Side-chain replacements in a minibinder against a putative quinol monooxygenase

The target was a putative quinol monooxygenase from Robiginitalea.

Target sequence: MKQLDATARFRIKPGQMEPFKKIAAQMIAAVQEKELGAGCLRYDWFYNEELSECLVREIYRDSAAVLQHMENVGPMLGQLLTISELSLQACGTPSEELKKASEGMAITYYHFEAGA

Starting binder sequence: DDDDDDELKEQLIRFLRFFVKVLVAKVAKKPPSEETRKKLEEVLEELLKIVAKFAKEHGDGDVAEFVLELFTRIFEAVRKKIDAIEREDEEN

Here is the predicted structure of the unmutated complex.
Amino acid sequence: MKQLDATARFRIKPGQMEPFKKIAAQMIAAVQEKELGAGCLRYDWFYNEELSECLVREIYRDSAAVLQHMENVGPMLGQLLTISELSLQACGTPSEELKKASEGMAITYYHFEAGA
Amino acid sequence: DDDDDDELKEQLIRFLRFFVKVLVAKVAKKPPSEETRKKLEEVLEELLKIVAKFAKEHGDGDVAEFVLELFTRIFEAVRKKIDAIEREDEEN
């Protein structure tokens, strides 16, 4: 399955929710302008303020779209990583290129088995 | 705490490495030779060491702003390097 369906989980440092949301808004605007409806099929940000966590539900057409996304938002994601800890779960089969590039990151890949 | 800061710095270093790999993969028009790729990786590893040292020394500075600027500079440097390598390969 070439499509990649990912959930990013950010655990946000105390007192950093408002700065986090400001950077997130910039990322959403960039995706909306450059990627939504093309390489990016879903880009939704969900918050649990009590836990100081954010989940991002993302769907990309293929691994090339993921690489384009990282090019587009990488610096802003770098800013988020100064105030939060990130882990990712990705469903689908990454290209060898994406898999090699993402080695060392807190990313777990799950291959498709069956569905409805 | 100091432990939380160390974990975030290590996360940043791992992400910088990933971001650079993405740039090489995305902006190269054709795969660079293995020798050229190794040279790029060596330069990038040295840059990551410099970033890690600088992030350590900025205890209460605006690390996020510094990181944004440095990522932007790394992106432009990688693009320029890849363009130059591809230009040389086309001439040969």

All structures and effects on binding were computed, not measured.

1. The binder mutant F18W/K26R came out behind the starting design in the prediction. F18 had rested against target M70, A101, S102 and M105, and K26 had hydrogen-bonded to target Q68. The mutant could not be placed reliably. Tryptophan may have been too bulky for the site, but neither replacement was tested alone.

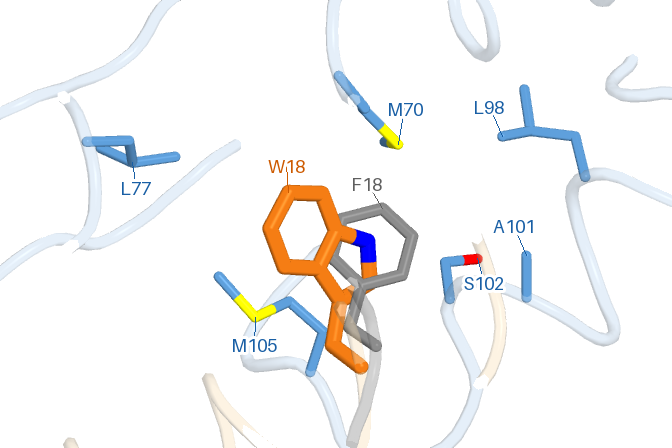
F18W among target M70, A101, S102 and M105, with the old side chain gray, the new one orange and target residues blue. Dashes in these pictures mark polar contacts in a single prediction; only those that persist from model to model count as bonds in the text.

2. P31L with L68G left the prediction about level, and the starting design was retained. Binder loop position 31 made no lasting target contact with either residue. Glycine gave up the packing of L68 against target P75 and Q79, which suggested that this contact was dispensable.

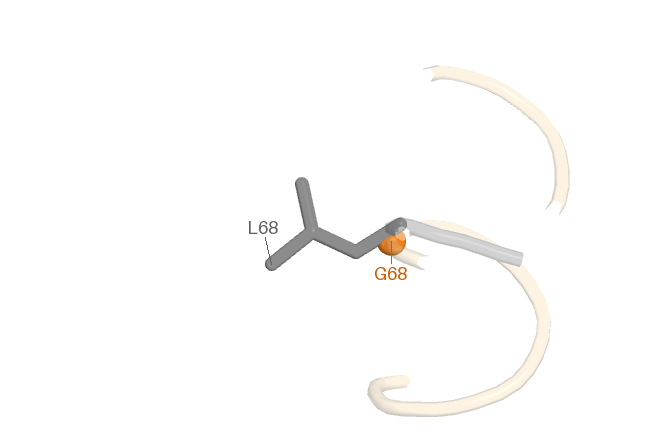
L68G, with the old binder laid onto the new pose and no target residue near enough to draw.

3. Together, R14F and F18W were expected to hurt greatly. Binder R14 had donated a hydrogen bond to the backbone of target G104, which a phenylalanine side chain cannot do. No dependable complex emerged, so that loss could not be separated from the larger ring at binder position 18.

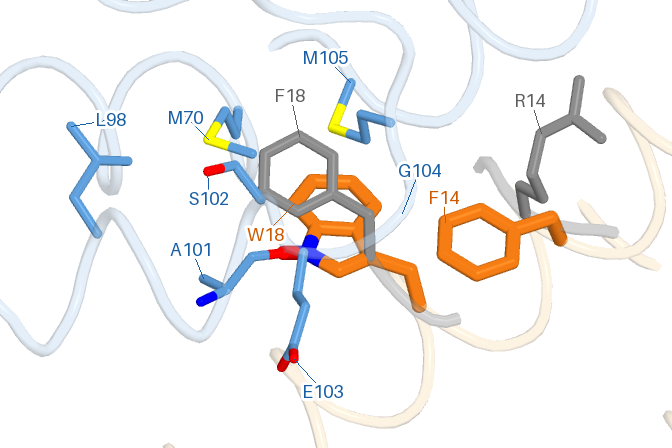
F18W and R14F beside target M70, A101, G104 and M105.

4. The mutant F18N/K21W/V67T fell behind in the prediction. N18 kept target A101 and M105 but lost M70 and S102, and binder F15 also lost target M105. W21 stayed against target A101, while T67 exchanged target G78 for Q79. A small, polar asparagine probably covered the methionines poorly, and new packing by binder V22, L23 and A25 did not compensate.

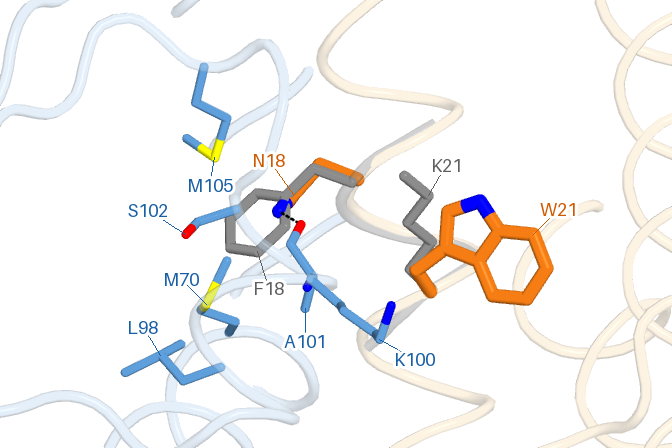
F18N and K21W near target M70, K100, A101 and M105.

5. F18L, V63I and A64G came out far behind, with no trustworthy binding geometry predicted. Binder V63 had only grazed target T82, and binder A64 had lain against target Q79. Leucine lacks the flat face of F18 and glycine can loosen a helix, so either might have contributed.

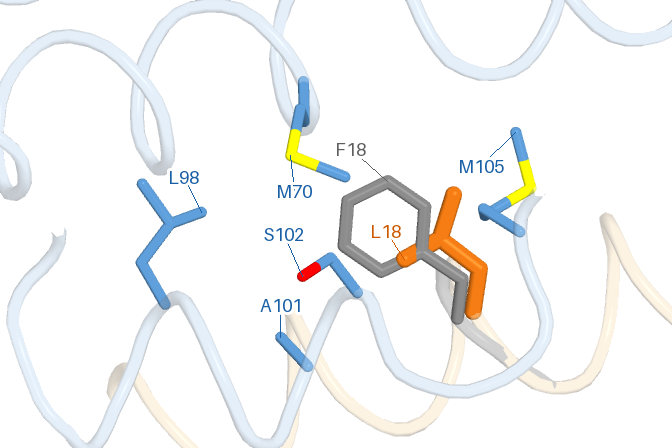
F18L with target M70, L98, A101 and M105.

6. The prediction put Q11L/F19Y far behind and left its placement uncertain. Binder Q11 had hydrogen-bonded to the backbone of target L81, S84 and L86, while F19 had covered target G74 and P75. A leucine side chain cannot form those bonds, a plausible cause, although the tyrosine's share was unknown.

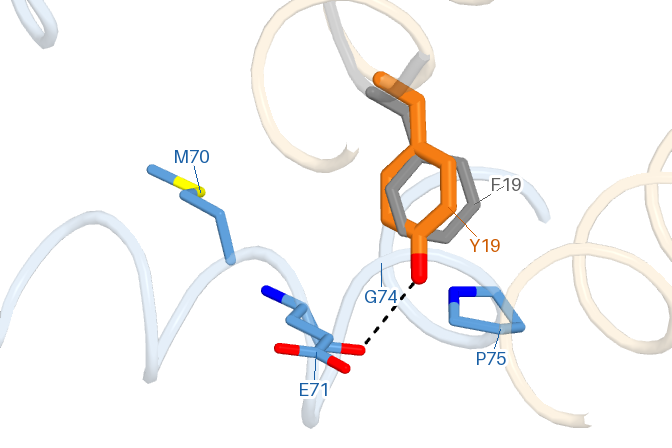
F19Y next to target M70, E71, G74 and P75.

7. K21E, V22K and A25H were expected to hurt severely, and the modelled complex was unreliable. K21 had touched target A101, V22 had sat against target L67 and M70, and A25 had just brushed target E97. Pressing a charged lysine into the hydrophobic site of V22 may have been costly.

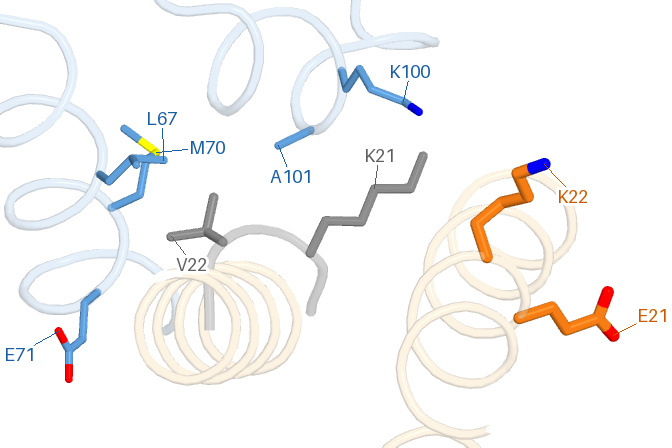
V22K and K21E laid onto the earlier design's pose, with target L67, M70, E71, K100 and A101.

8. The mutant Q11L/F15L/A64I also finished far behind in the prediction, without a credible placement. Binder F15 had spanned target G74, L77, G78, L81 and M105, where the glycines leave room for a broad ring. Shrinking it while removing the Q11 hydrogen bonds probably weakened neighboring anchors, obscuring any effect of I64 near target Q79.

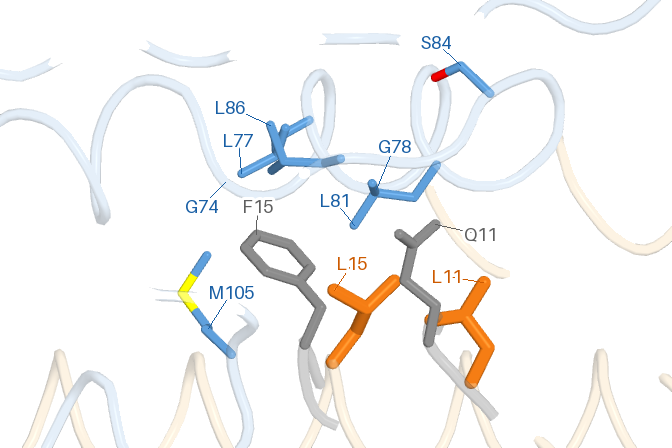
F15L and Q11L against target G74, G78, L81, S84 and L86.

9. L12F, F15W and F19Y came out behind in the prediction. F12 reached target T82, W15 kept the contacts of F15 except target M105, and Y19 hydrogen-bonded to the backbone of target E71. However, Q11 lost its bond to target L81, and binder L8 and V22 left target K13 and L67, respectively. The larger rings may have shifted the binder.

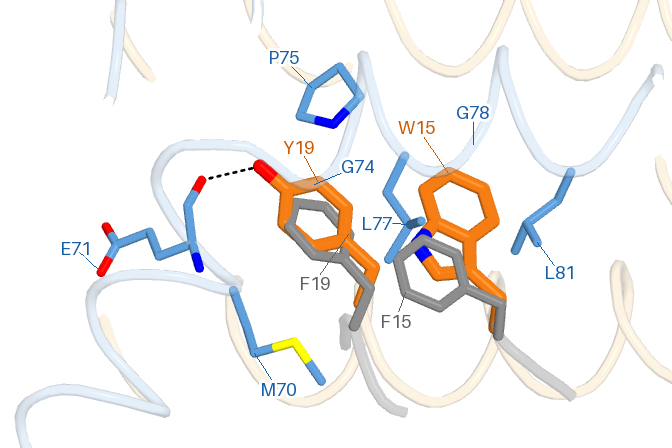
F15W and F19Y along target E71, G74, P75, G78 and L81.

10. Combining D5Y, L12Q and F71L was expected to hurt greatly. In the binder, D5 had lacked a regular partner, L12 had skimmed target G78, and F71 had covered target P75 and G78. The mutant's position was unresolved, and these contacts did not clearly explain so large a setback.

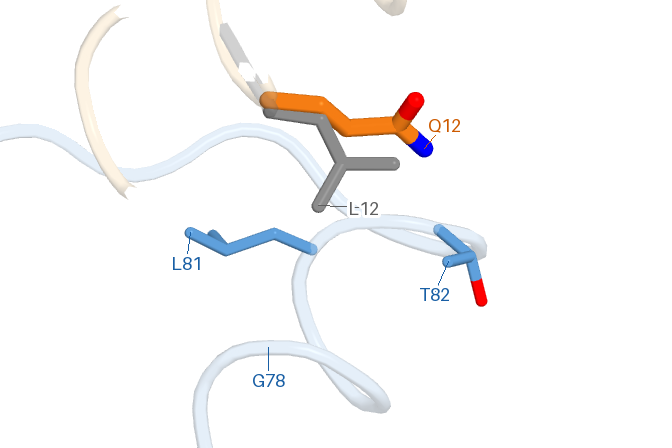
L12Q near target G78, L81 and T82.

11. F15L paired with V67Y came out behind, with no convincing complex predicted. Binder F15 and V67 had both met target G78. Leucine may have underfilled that surface, or tyrosine may have crowded it.

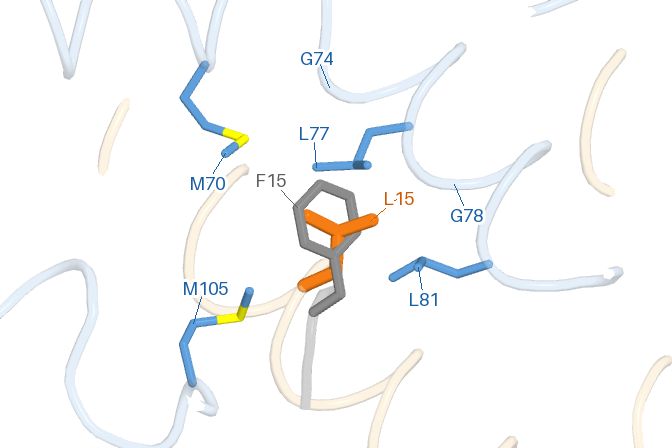
F15L facing target G74, L77, G78, L81 and M105.

12. The mutant F18Y/R79F was expected to make little difference, and the start remained the best design so far. Y18 preserved the contacts of F18 and added target L98, suggesting that a tyrosine ring fitted. F79 lost the salt bridge to target E71, while binder K29 formed one with target E97.

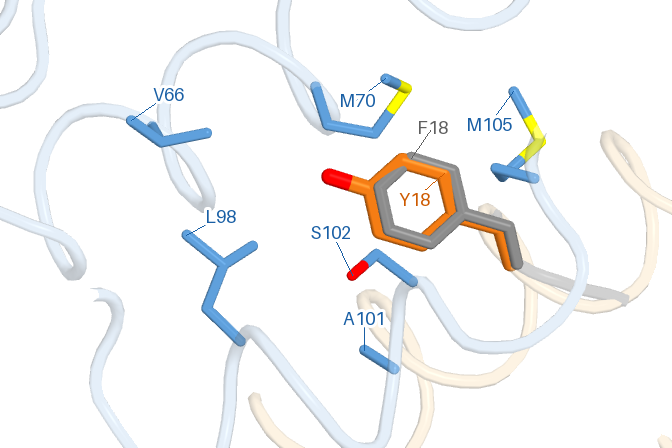
F18Y among target M70, L98, A101, S102 and M105.

13. F19Y with L23V came out ahead in the prediction and became the best design so far. Y19 kept target G74 and P75 and extended to M70 and E71. V23 dropped the marginal contact of L23 with target E71, and binder K29 formed a salt bridge with target E97. Broader packing may have helped, but F19Y had also appeared in mutants 6 and 9, so the accompanying replacements evidently mattered.

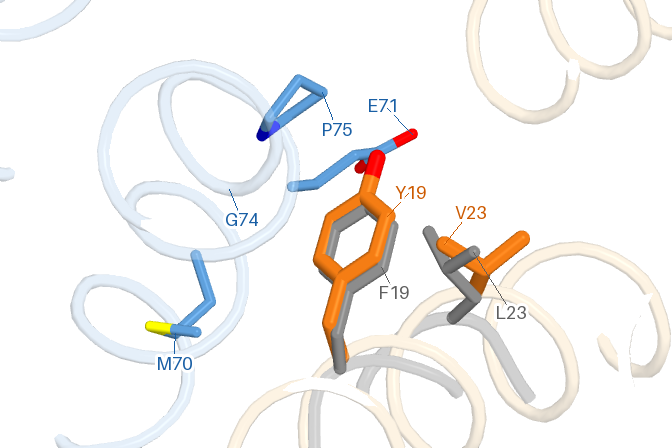
F19Y and L23V beside target M70, E71, G74 and P75.

14. Added to this design, F15S and K21L were expected to hurt badly, and no bound arrangement could be trusted. Binder F15 had covered target M70, G74, L77, G78, L81 and M105, whereas K21 had met only target A101. Stripping the ring down to a small, polar serine seemed the likelier cause.

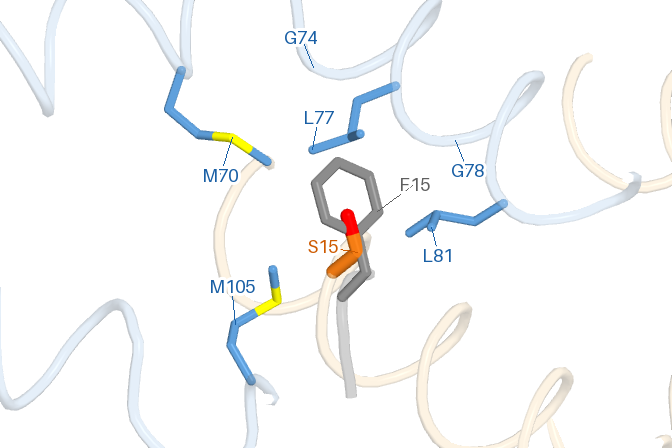
F15S opposite target G74, L77, G78, L81 and M105.

15. In the prediction, F18W/L68G/F71L landed far behind the best design so far. W18 hydrogen-bonded to the backbone of target A101 but stopped packing against it and target L98. Binder F15 and V22 lost target M70 and L67, respectively. Binder positions 68 and 71 had no persistent target contact before or after, which pointed to a poorly fitting tryptophan, though effects on the binder's fold remained possible.

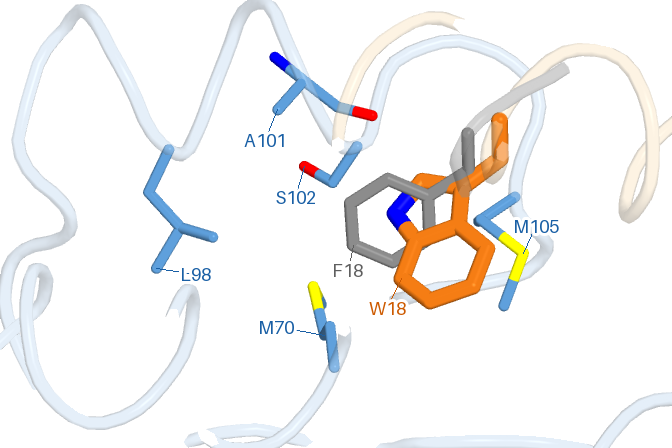
F18W with target M70, L98, A101, S102 and M105.

16. K26E and F54D came out far behind in the prediction. K26 had made a hydrogen bond to target Q68 and a salt bridge to target E71; E26 lost both and set a negative charge beside that glutamate. D54 gave up the packing of F54 against target T82. Repulsion and lost hydrophobic contact could both have contributed.

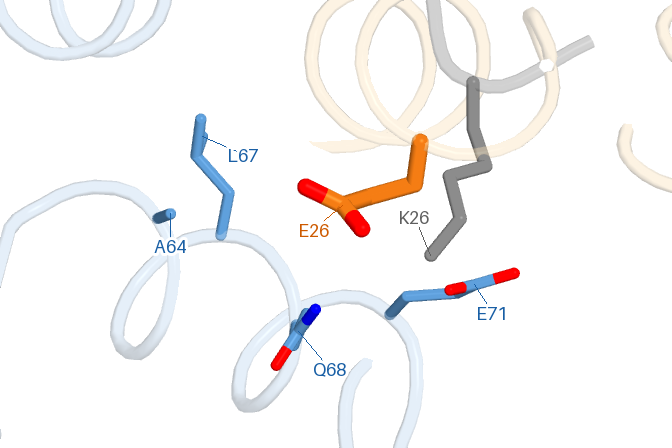
K26E near target L67, Q68 and E71.

17. The mutant Q11L/F18W/R37E was expected to hurt greatly and could not be positioned with confidence. Binder R37 had made no consistent target contact. Suspicion therefore fell on the lost Q11 bonds to the backbone of target S84 and L86, and on the larger ring beside target M70 and M105.

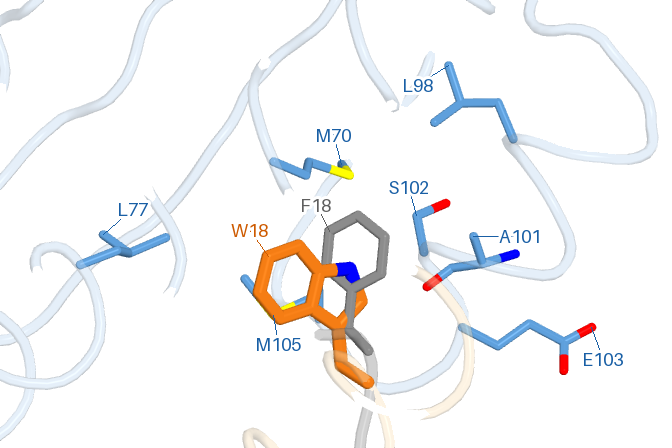
F18W beside target M70, L77, A101 and M105.

18. With K26R, A64T and L68G, the binder came out ahead in the prediction, and all three were carried forward. R26 kept the salt bridge to target E71 and traded the hydrogen bond to target Q68 for packing against target L67 and Q68. Where alanine had no longer made steady contact, T64 hydrogen-bonded to target T82 and, through its backbone, to target Q79. G68 only grazed the target. The gains at binder positions 26 and 64 plausibly outweighed losses elsewhere, including the K29 salt bridge, but neither was isolated.

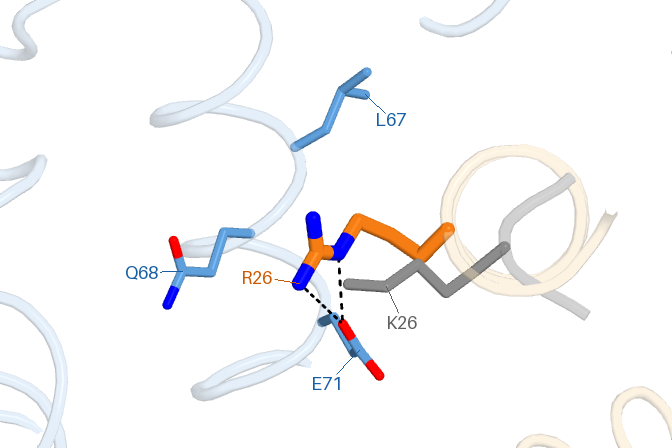
K26R against target L67, Q68 and E71.

19. T64I with F75G was expected to help further, and both were kept. I64 lost the hydrogen bond to target T82 but retained its contacts with target Q79 and reached target I83. G75 gave up the packing of F75 against target E71, while binder L12 settled against target G78 and binder D60 hydrogen-bonded to target Q16. The added hydrophobic contact may have favored the pair.

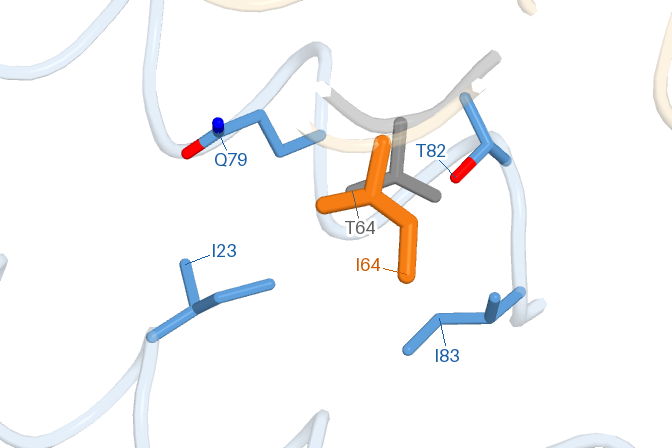
T64I with target I23, Q79, T82 and I83.

Mutant 19 was the best design overall and came out far ahead of the start in the prediction, with a confidently modelled interface. It differed from the start by F19Y, L23V, K26R, A64I, L68G and F75G.

Final binder sequence: DDDDDDELKEQLIRFLRFYVKVVVARVAKKPPSEETRKKLEEVLEELLKIVAKFAKEHGDGDVIEFVGELFTRIGEAVRKKIDAIEREDEEN

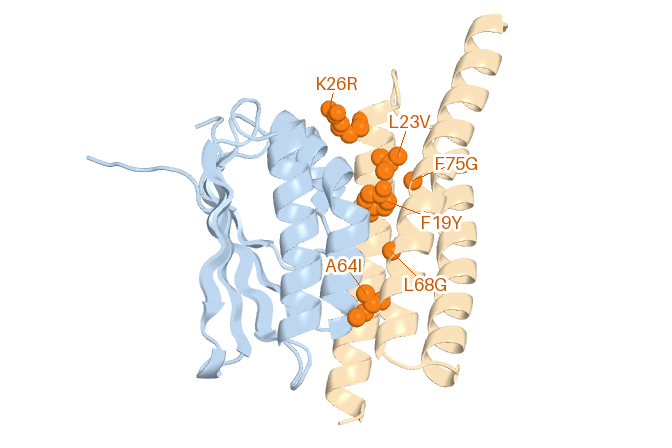
The final complex, with the target pale blue, the binder pale orange and side chains that differ from the start as orange spheres.

The predictions favored a binder whose first helix carried most of the interface, although every preference was inferred from combined replacements. Glutamine at binder position 11 supplied hydrogen bonds to the backbone of target L81, S84 and L86. Phenylalanine at 15 covered the surface around target G74 and G78, and phenylalanine or tyrosine at 18 suited target M70 and M105. The best design also placed tyrosine at 19 over target G74 and P75, valine at 22 against target L67 and M70, and a long, positive side chain at 26 beside target E71. On the binder's third helix, a branched residue at 64 engaged the region around target Q79 and I83, while positions 68 and 75 tolerated glycine.

The predictions disfavored binders with leucine at 11, a smaller side chain or tryptophan at 15 or 18, lysine in the hydrophobic site at 22, or a negative charge at 26 facing target E71.